The target is a fimbrial protein from Enterobacter.

Target sequence: MLTVTFSGTADSQNPELFAIEAVTDSASGLAMGIYDSNGQRIAPGETSSGVMLKPGQTSVELDFFARYVTVMDSVRVGNANVVVTFMVNYS

Starting antibody Fv, numbered sequentially along its heavy (H:) and light (L:) chains: VH: EVQLVQSGAEVKKPGASVKVSCKASGFTTTPPIWHWVRQRPGQGLEWIGWIFHPEGRSMFDPKFQGKARITVDASISTAYLELSRLRSDDTAVYYCSRRDLHYWGQGTLVTVSS VL: AVVMTQTPLSLPVTLGQPASISCKSSQSLLDTFGDNSLNWFQQRPGQSPKRLIYLGSNRASGVPDRFSGSGSGTDFTLKISRVEAEDLGVYYCWQNFKGPWTFGQGTKLEIK

A model of the two together, with the target as the first chain:
């Protein structure tokens, strides 16, 4: 069973989203969502659904996608950097 | 597989408190975010609030502010909803939920009657 | 808080026919990236709710093709192309754009 745990800072408005890095001239009013291939949003600190390796299988593809999400009525432009750490778990 | 298993039905008198539990299974780590939703008999769904337990942050619908409290025991992957000063119109099924309400517990009926 | 208004509150249907449920929000749910934070849920009698649609129009895993979500901003629609017996129950819209998160009143889908 392979899973992925995503770590990072939760957004102040919506804890299901990853916060923009708080530096001078950062964008405001947006955050980043991480989603699995089934469209389920994976929050900061959550572990994804698993994939089973079959006998003899040497590789597997785990698909995730990131999108910016607005969390306020207005967005201030600026650097929108997000740091997300992930760990692949196998068992 | 992901499961949310809630504590059993409760019967309470007006003025009492109740604490409903919700245990997450199928994880190696405790889920960081938990939602609670209420459904009164014959009525629709009402979102109560969420907790992000790593930071101790919560948000509640204003009608539950001061009425509801959400806590998490991370060591056993369990969230709790505590309702205080119960009234008869607090009689409802209470659901826990996760991942933008994608996963749901089976619901816990809380009955408040004199 | 964002008020979600569903119409109709009760929708009698004939099996095999289409159904359409409306949800209007008191504030726009459309973000600057073109996504709407609008979800649809189904609750069959005696069961926990099940998410059908997220981000306005995306079907959740395992949801049949006969369900589709559309709309943007303040006006959203859930359509069922051909109603089956298992589709009977109550449908809710839910916004998770601006806290507090709020549900519509629900629409009961029932046989004529």
């Amino acid at each position: 069973m392979l899973t992925v745990t995503f770590s990072g800072t939760a957004d102040s408005q919506n804890p299901e989203l990853f916060a923009i890095e708080a530096v001078t001239d950062s964008a405001s009013g947006l955050a980043m969502g991480i989603y699995d291939s089934n469209g389920q949003r994976i929050a900061p600190g959550e572990t994804s659904s698993g994939v089973m390796l079959k006998p003899g299988q040497t590789s597997v593809e785990l698909d995730f996608f990131a999108r910016y999400v607005t969390v306020m009525d207005s967005v201030r432009v600026g650097n929108a950097n997000v740091v997300v750490t992930f760990m692949v778990n196998y068992s | 597989e992901v499961q949310l298993v809630q504590s059993g039905a409760e019967v309470k008198k007006p003025g009492a408190s109740v604490k409903v539990s919700c245990k997450a299974s199928g994880f190696t780590t405790t889920p960081p975010i938990w939602h609670w939703v209420r459904q009164r008999p014959g009525q629709g769904l009402e979102w109560i609030g969420w907790i992000f337990h790593p930071e101790g942050r919560s948000m509640f619908d204003p009608k539950f502010q001061g009425k509801a409290r959400i806590t998490v025991d991370a060591s056993i992957s369990t969230a709790y909803l505590e309702l205080s000063r119960l009234r008869s119109d607090d009689t409802a099924v209470y659901y826990c939920s996760r991942r933008d309400l994608h996963y749901w517990g089976q619901g816990t009926l809380v009955t408040v009657s004199s | 808080a964002v008020v979600m208004t569903q119409t109709p509150l009760s929708l009698p249907v004939t099996l095999g026919q289409p159904a359409s449920i409306s949800c209007k929000s008191s504030q726009s749910l459309l973000d600057t990236f073109g996504d709407n934070s609008l979800n649809w849920f189904q609750q069959r009698p005696g069961q926990s709710p099940k998410r059908l649609i997220y981000l306005g129009s995306n079907r959740a895993s395992g949801v049949p093709d006969r369900f589709s979500g559309s709309g943007s901003g303040t006006d959203f629609t859930l359509k069922i192309s051909r109603v089956e017996a298992e589709d009977l129950g109550v449908y809710y819209c839910w916004q998770n754009f601006k806290g507090p998160w709020t549900f519509g009143q629900g629409t009961k889908l029932e046989i004529k």

All structures and binding effects described here are predicted by computation, and none has been measured.

## Variant 1: H:R99K

With H:R99K, in CDR-H3, predicted affinity decreases sharply. H:Arg99 holds three target residues at once, through a salt bridge with Glu46 and hydrogen bonds to Gln40 and the Thr47 backbone. The lysine variant cannot be placed reliably on the target. Lysine keeps the charge, but its single amine probably cannot reach as many partners as the broad guanidinium group. The starting sequence remains the working design.

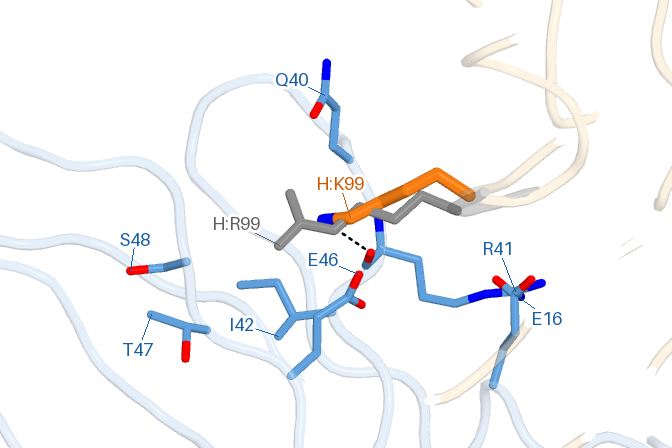
H:R99K, with the old side chain in gray, the new one in orange and target residues, including Gln40, Glu46 and Thr47, in blue. In every panel, a dashed line is a polar contact in that particular model; the text goes by what most predictions agree on, which may be fewer bonds.

## Variant 2: L:S61T

The CDR-L2 substitution L:S61T leaves predicted affinity about where it was. Serine rests against the target's Asn38, and threonine keeps that contact while adding a hydrogen bond to it. Other contacts appear, including a hydrogen bond from H:Arg99 to target Ser49, but H:Asp100 loses its backbone hydrogen bond to target Glu16. The gains and the loss may offset each other, and serine stays.

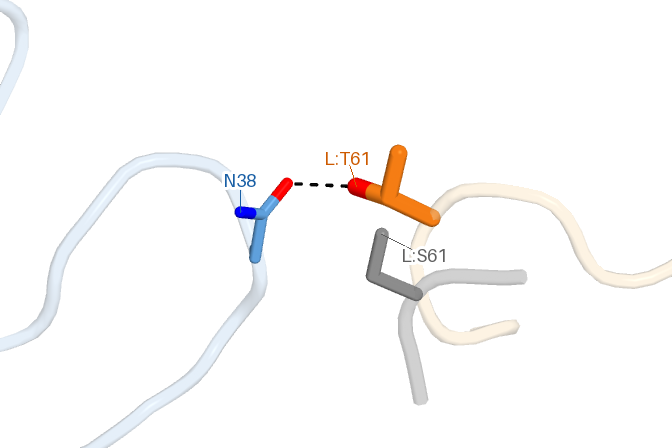
L:S61T beside target Asn38.

## Variant 3: H:P32T/L:K98L/L:G99H

The combination H:P32T/L:K98L/L:G99H is predicted to bind more tightly. In CDR-H1, H:Pro32 simply lies against target Gly45 and Glu46. Threonine brings a hydroxyl and a backbone NH, both of which proline lacks. It hydrogen-bonds to the backbone of target Pro44 and engages Glu46 through both its side chain and its main chain.

In CDR-L3, L:Leu98 trades the lysine's salt bridge with target Asp73 for packing against Met72 and Asp73. L:His99 hydrogen-bonds to the backbone of target Gln13, where glycine had no lasting contact. Elsewhere, H:His102 and L:Ser61 let go of target Gln40 and Asn38, respectively. The new hydrogen bonds plausibly drive the gain, though no single substitution can be credited. All three enter the working design.

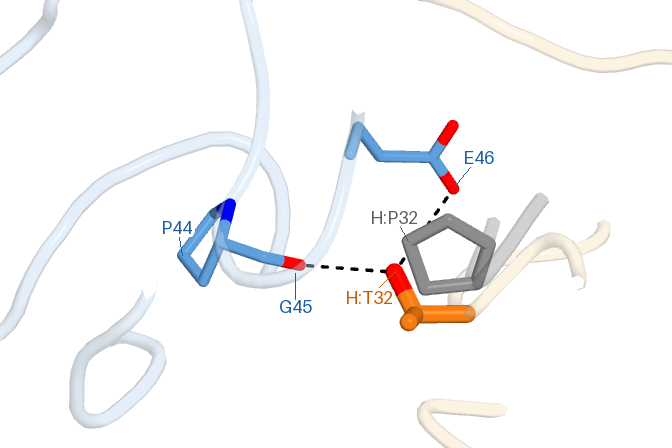
H:P32T with target Pro44, Gly45 and Glu46.

## Variant 4: L:A60Q

L:A60Q, in CDR-L2, is expected to make little difference. Alanine has no stable contact with the target, and the longer glutamine only grazes target Gln40. The position seems too peripheral for this change to matter, and it is not kept.

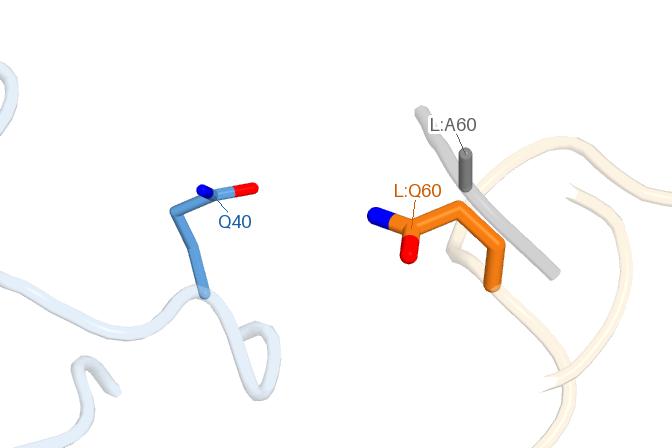
L:A60Q near target Gln40.

## Variant 5: L:F33L/L:F97L/L:W101H

L:F33L/L:F97L/L:W101H is expected to be a much weaker binder. In the working design, L:Phe33 of CDR-L1 covers target Leu30, Tyr68 and Thr70, while in CDR-L3 L:Phe97 meets target Thr70 and L:Trp101 meets target Asn14. With all three made smaller, no dependable binding mode emerges. Their broad aromatic faces probably supply much of the light chain's packing, although their separate shares are unknown. All three aromatics stay.

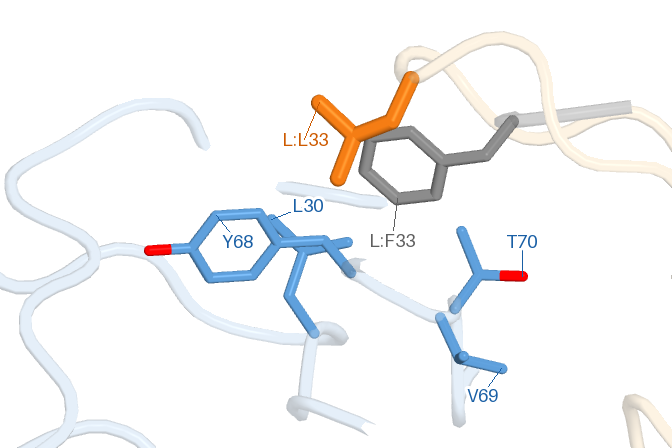
L:F33L with target Leu30, Tyr68, Val69 and Thr70.

## Variant 6: L:Y54F

Predicted affinity increases with the framework substitution L:Y54F. Tyrosine sits against target Gly39 and hydrogen-bonds to the backbone of Asn38, whereas phenylalanine keeps only the packing. The contacts alone do not explain the gain. One possibility is that the hydroxyl costs more to strip of water than its hydrogen bond repays. L:Phe54 is carried forward.

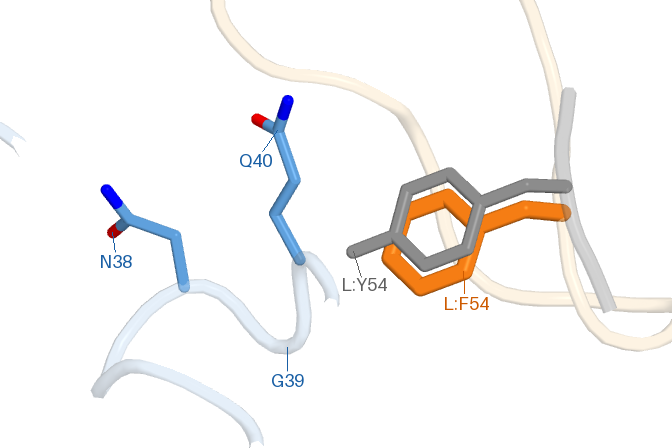
L:Y54F alongside target Asn38, Gly39 and Gln40.

## Variant 7: H:P31S/H:F52L/L:D31Y

H:P31S/H:F52L/L:D31Y is predicted to bind more weakly. H:Ser31, like the proline before it, only skims the target. In CDR-H2, H:Phe52 spans target Ala10, Pro15 and Pro44, of which leucine reaches only Pro15. In CDR-L1, L:Tyr31 lies against target Asp73, whereas the aspartate lay against Thr70.

The CDR-H1 contacts also rearrange: H:Thr28 and H:Thr30 gain backbone hydrogen bonds, while H:Thr32 loses its hold on target Pro44 and Gly45. Reduced contact around Pro44 may contribute, but the three effects cannot be separated, and none of the substitutions is adopted.

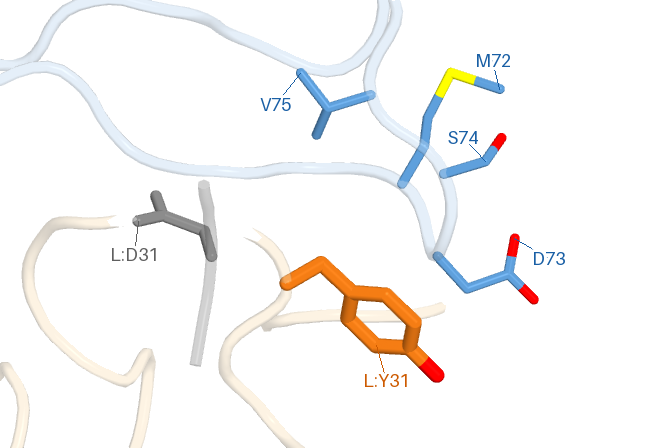
L:D31Y near target Met72, Asp73 and Val75, with the old binder laid onto the new pose.

## Variant 8: H:T32L/L:F33R/L:H99F

Together, H:T32L/L:F33R/L:H99F are expected to hurt binding badly. The modelled complex is too uncertain to read new contacts from, so only the old ones offer clues. Leucine cannot make the side-chain hydrogen bonds of H:Thr32 at target Pro44 and Glu46, nor can phenylalanine replace the bond from L:His99 to target Gln13. Arginine puts a flexible, charged group where L:Phe33 covers target Tyr68 to Thr70, close to the target's own Arg67. Any of these could be responsible, and the variant is dropped.

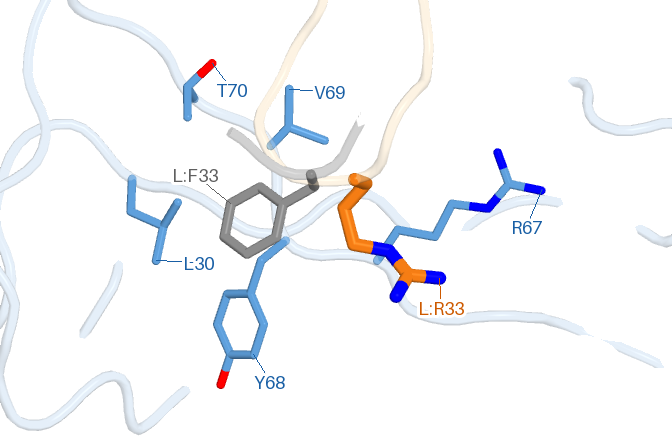
L:F33R with target Leu30 and the stretch from Arg67 to Thr70.

## Variant 9: H:T32F/H:H35R/L:D31T

For H:T32F/H:H35R/L:D31T, predicted affinity decreases steeply. Before the change, H:Thr32 hydrogen-bonds to target Pro44 and Glu46, H:His35 of CDR-H1 hydrogen-bonds to target Glu16, and L:Asp31 touches target Thr70. Afterwards there is no well-defined bound structure. Phenylalanine removes a hydroxyl and adds bulk, and arginine may be too long for the histidine's place despite a charge that suits Glu16. The cause remains unresolved, and the working design is unchanged.

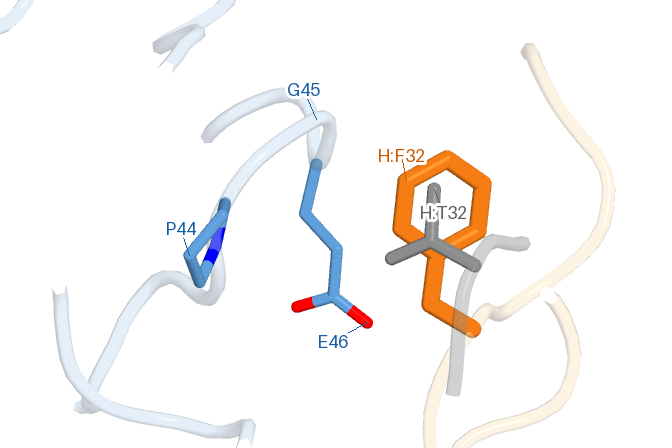
H:T32F next to target Pro44, Gly45 and Glu46.

## Variant 10: H:T28L/H:W50L/L:F33W

H:T28L/H:W50L/L:F33W is predicted to bind far more weakly. H:Thr28 in CDR-H1 ordinarily touches target Thr47, H:Trp50 in CDR-H2 rests on target Pro15, and L:Phe33 lies along target Tyr68 to Thr70. The variant yields no trustworthy placement. Aromatic rings pack well against proline, so losing H:Trp50 could be costly, and a tryptophan may also be too large to replace L:Phe33. The set is rejected.

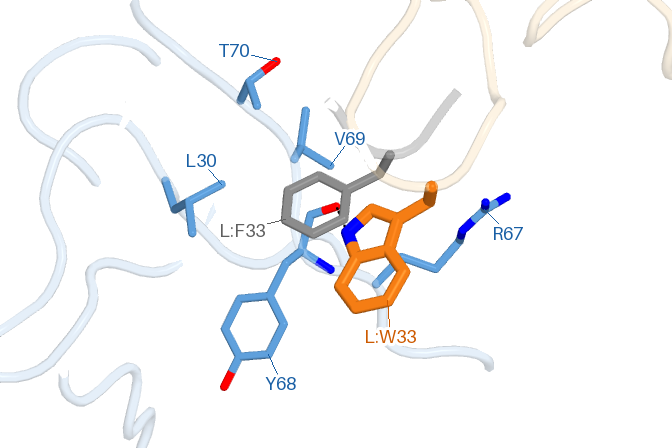
L:F33W beside target Leu30, Arg67, Tyr68, Val69 and Thr70.

## Variant 11: H:D100N

The single CDR-H3 substitution H:D100N is expected to give a much weaker binder. H:Asp100 sits near the like charge of target Glu16 but also forms a salt bridge with target Arg41. Asparagine keeps the packing and backbone hydrogen bond to Glu16 while removing both the repulsion and the salt bridge. The bond from H:His35 to Glu16 disappears too, as does the contact of H:Thr28 with target Thr47. Pairing with Arg41 appears to be worth much more than the repulsion costs, so aspartate stays.

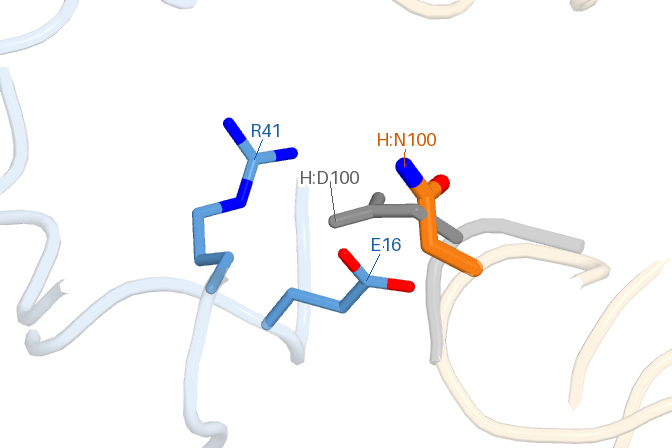
H:D100N with target Glu16 and Arg41.

## Variant 12: H:T28L

On its own, H:T28L is expected to hurt binding. Threonine leans on target Thr47, whereas leucine finds no steady partner. H:Arg57 also loses its hydrogen bond to the backbone of target Ala10, although H:His102 gains one to target Gln40. A small polar residue may suit this edge better, and threonine is retained. The loss is milder than in variant 10, which suggests that the other substitutions there added to the damage.

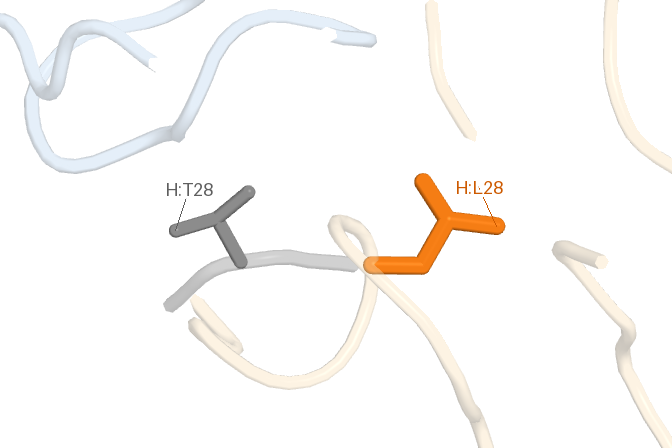
H:T28L, with the old binder laid onto the new pose and no target residue close enough to be drawn.

## Variant 13: L:D31M

L:D31M brings a large decrease in predicted affinity. Methionine touches both Val69 and Thr70 of the target, where aspartate touched only Thr70, and the heavy chain gains some packing. However, L:Phe33 loses its own contact with Thr70, and L:His99 and H:Arg57 lose their hydrogen bonds to the target backbone at Gln13 and Ala10. The longer side chain may win its contact by disturbing the fit elsewhere. Aspartate is kept.

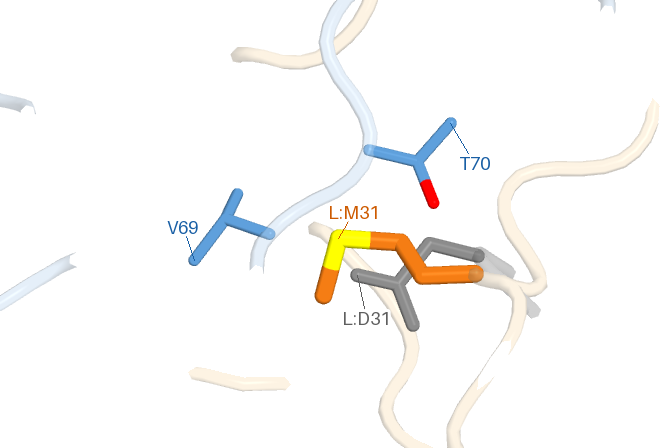
L:D31M against target Val69 and Thr70.

## Variant 14: H:I33V

With H:I33V, in CDR-H1, the antibody is predicted to bind more tightly. Isoleucine contacts target Pro15 and Glu16. Valine keeps both, adds Ala43 and makes a backbone hydrogen bond to Glu46. Its neighbour H:Thr32 also gains packing against Glu46, while H:Thr28 leaves target Thr47. Removing one carbon probably lets the loop settle closer while preserving the branched hydrophobic shape. H:Val33 joins the working design.

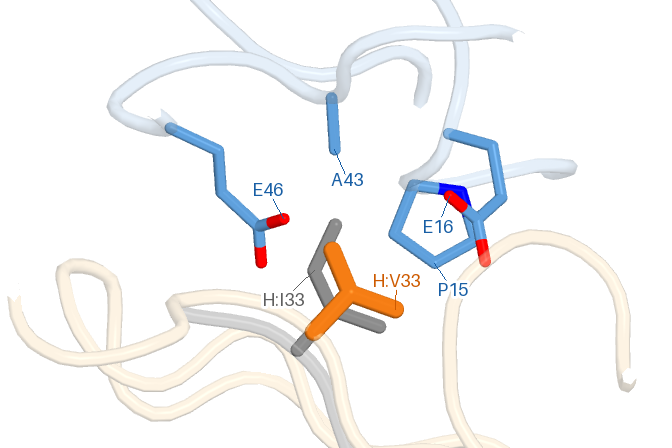
H:I33V among target Pro15, Glu16, Ala43 and Glu46.

## Variant 15: L:F97D

The L:F97D variant is expected to be a weaker binder. The phenylalanine ring presses against target Thr70, but aspartate only brushes Thr70 and Val71. Nearby, L:His99 loses its hold on target Gln13, and H:Val33 comes away from target Ala43. New packing by H:Thr28 and H:Met59 apparently does not compensate. A short, charged side chain seems a poor filler for the ring's space, and L:Phe97 remains.

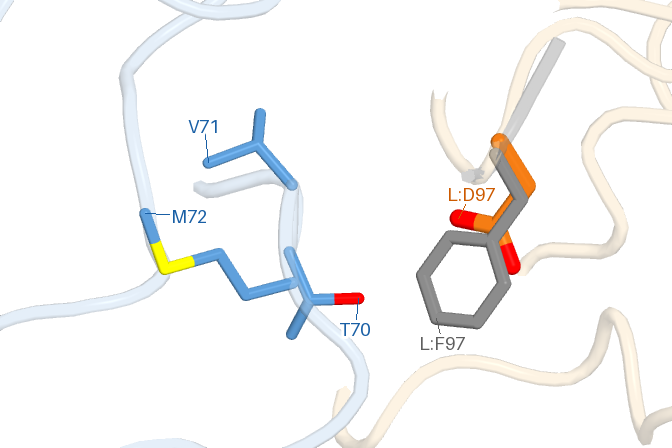
L:F97D near target Thr70, Val71 and Met72.

## Variant 16: H:V33F

Predicted affinity decreases greatly with H:V33F. Valine nestles among target Pro15, Glu16 and Ala43, with its backbone bonded to Glu46, while the phenylalanine variant has no convincing bound arrangement. Since valine also outperforms isoleucine, the likeliest reading is that this site has little room. H:Val33 stays.

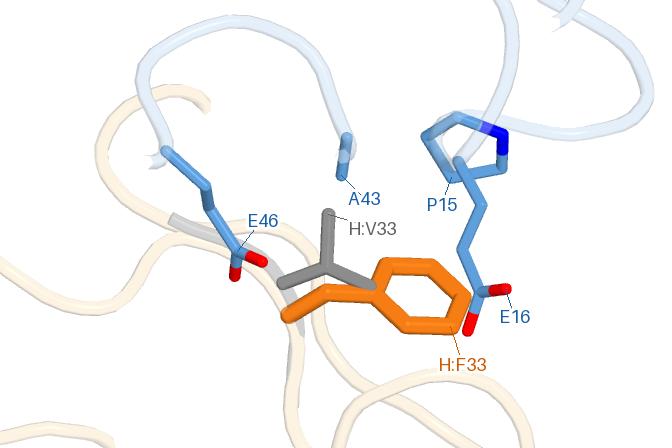
H:V33F with target Pro15, Glu16, Ala43 and Glu46.

## The resulting design

The best design overall carries H:P32T/H:I33V/L:Y54F/L:K98L/L:G99H. It is predicted to bind much more tightly than the starting antibody, and its interface is modelled with confidence.

Final sequence: VH: EVQLVQSGAEVKKPGASVKVSCKASGFTTTPTVWHWVRQRPGQGLEWIGWIFHPEGRSMFDPKFQGKARITVDASISTAYLELSRLRSDDTAVYYCSRRDLHYWGQGTLVTVSS VL: AVVMTQTPLSLPVTLGQPASISCKSSQSLLDTFGDNSLNWFQQRPGQSPKRLIFLGSNRASGVPDRFSGSGSGTDFTLKISRVEAEDLGVYYCWQNFLHPWTFGQGTKLEIK

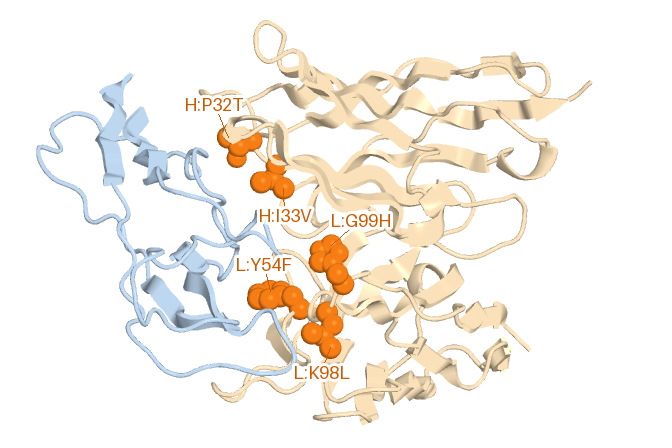
The whole final complex, with the target in pale blue, the binder in pale orange and the side chains that differ from the start as orange spheres.

Against this target, the predictions favor a heavy chain that surrounds target Glu46 with polar partners. H:Arg98 and H:Arg99 supply salt bridges, and the small hydroxyl-bearing H:Thr32 adds hydrogen bonds. Beside it, a compact hydrophobic residue, H:Val33, does best. An acid, H:Asp100, is preferred opposite target Arg41, even with target Glu16 nearby. In the model, H:His35 hydrogen-bonds to that glutamate, and the rings of H:Trp50 and H:Phe52 cover target Pro15.

On the light chain, the predictions favor the aromatics L:Phe33 and L:Phe97 and the short L:Asp31 around target Tyr68 to Thr70, along with a ring lacking the hydroxyl, L:Phe54, over target Gly39. Hydrophobic L:Leu98 at target Met72 and hydrogen-bonding L:His99 at target Gln13 also belong to the favored design. The evidence for these two, as for H:Thr32, H:His35, L:Phe33 and the heavy-chain aromatics, comes only from combined substitutions.

The predictions argue against lysine in place of H:Arg99, neutralizing H:Asp100, adding bulk at H:Val33, putting longer hydrophobic side chains at L:Asp31 or H:Thr28, and replacing the interface aromatics with smaller or charged residues.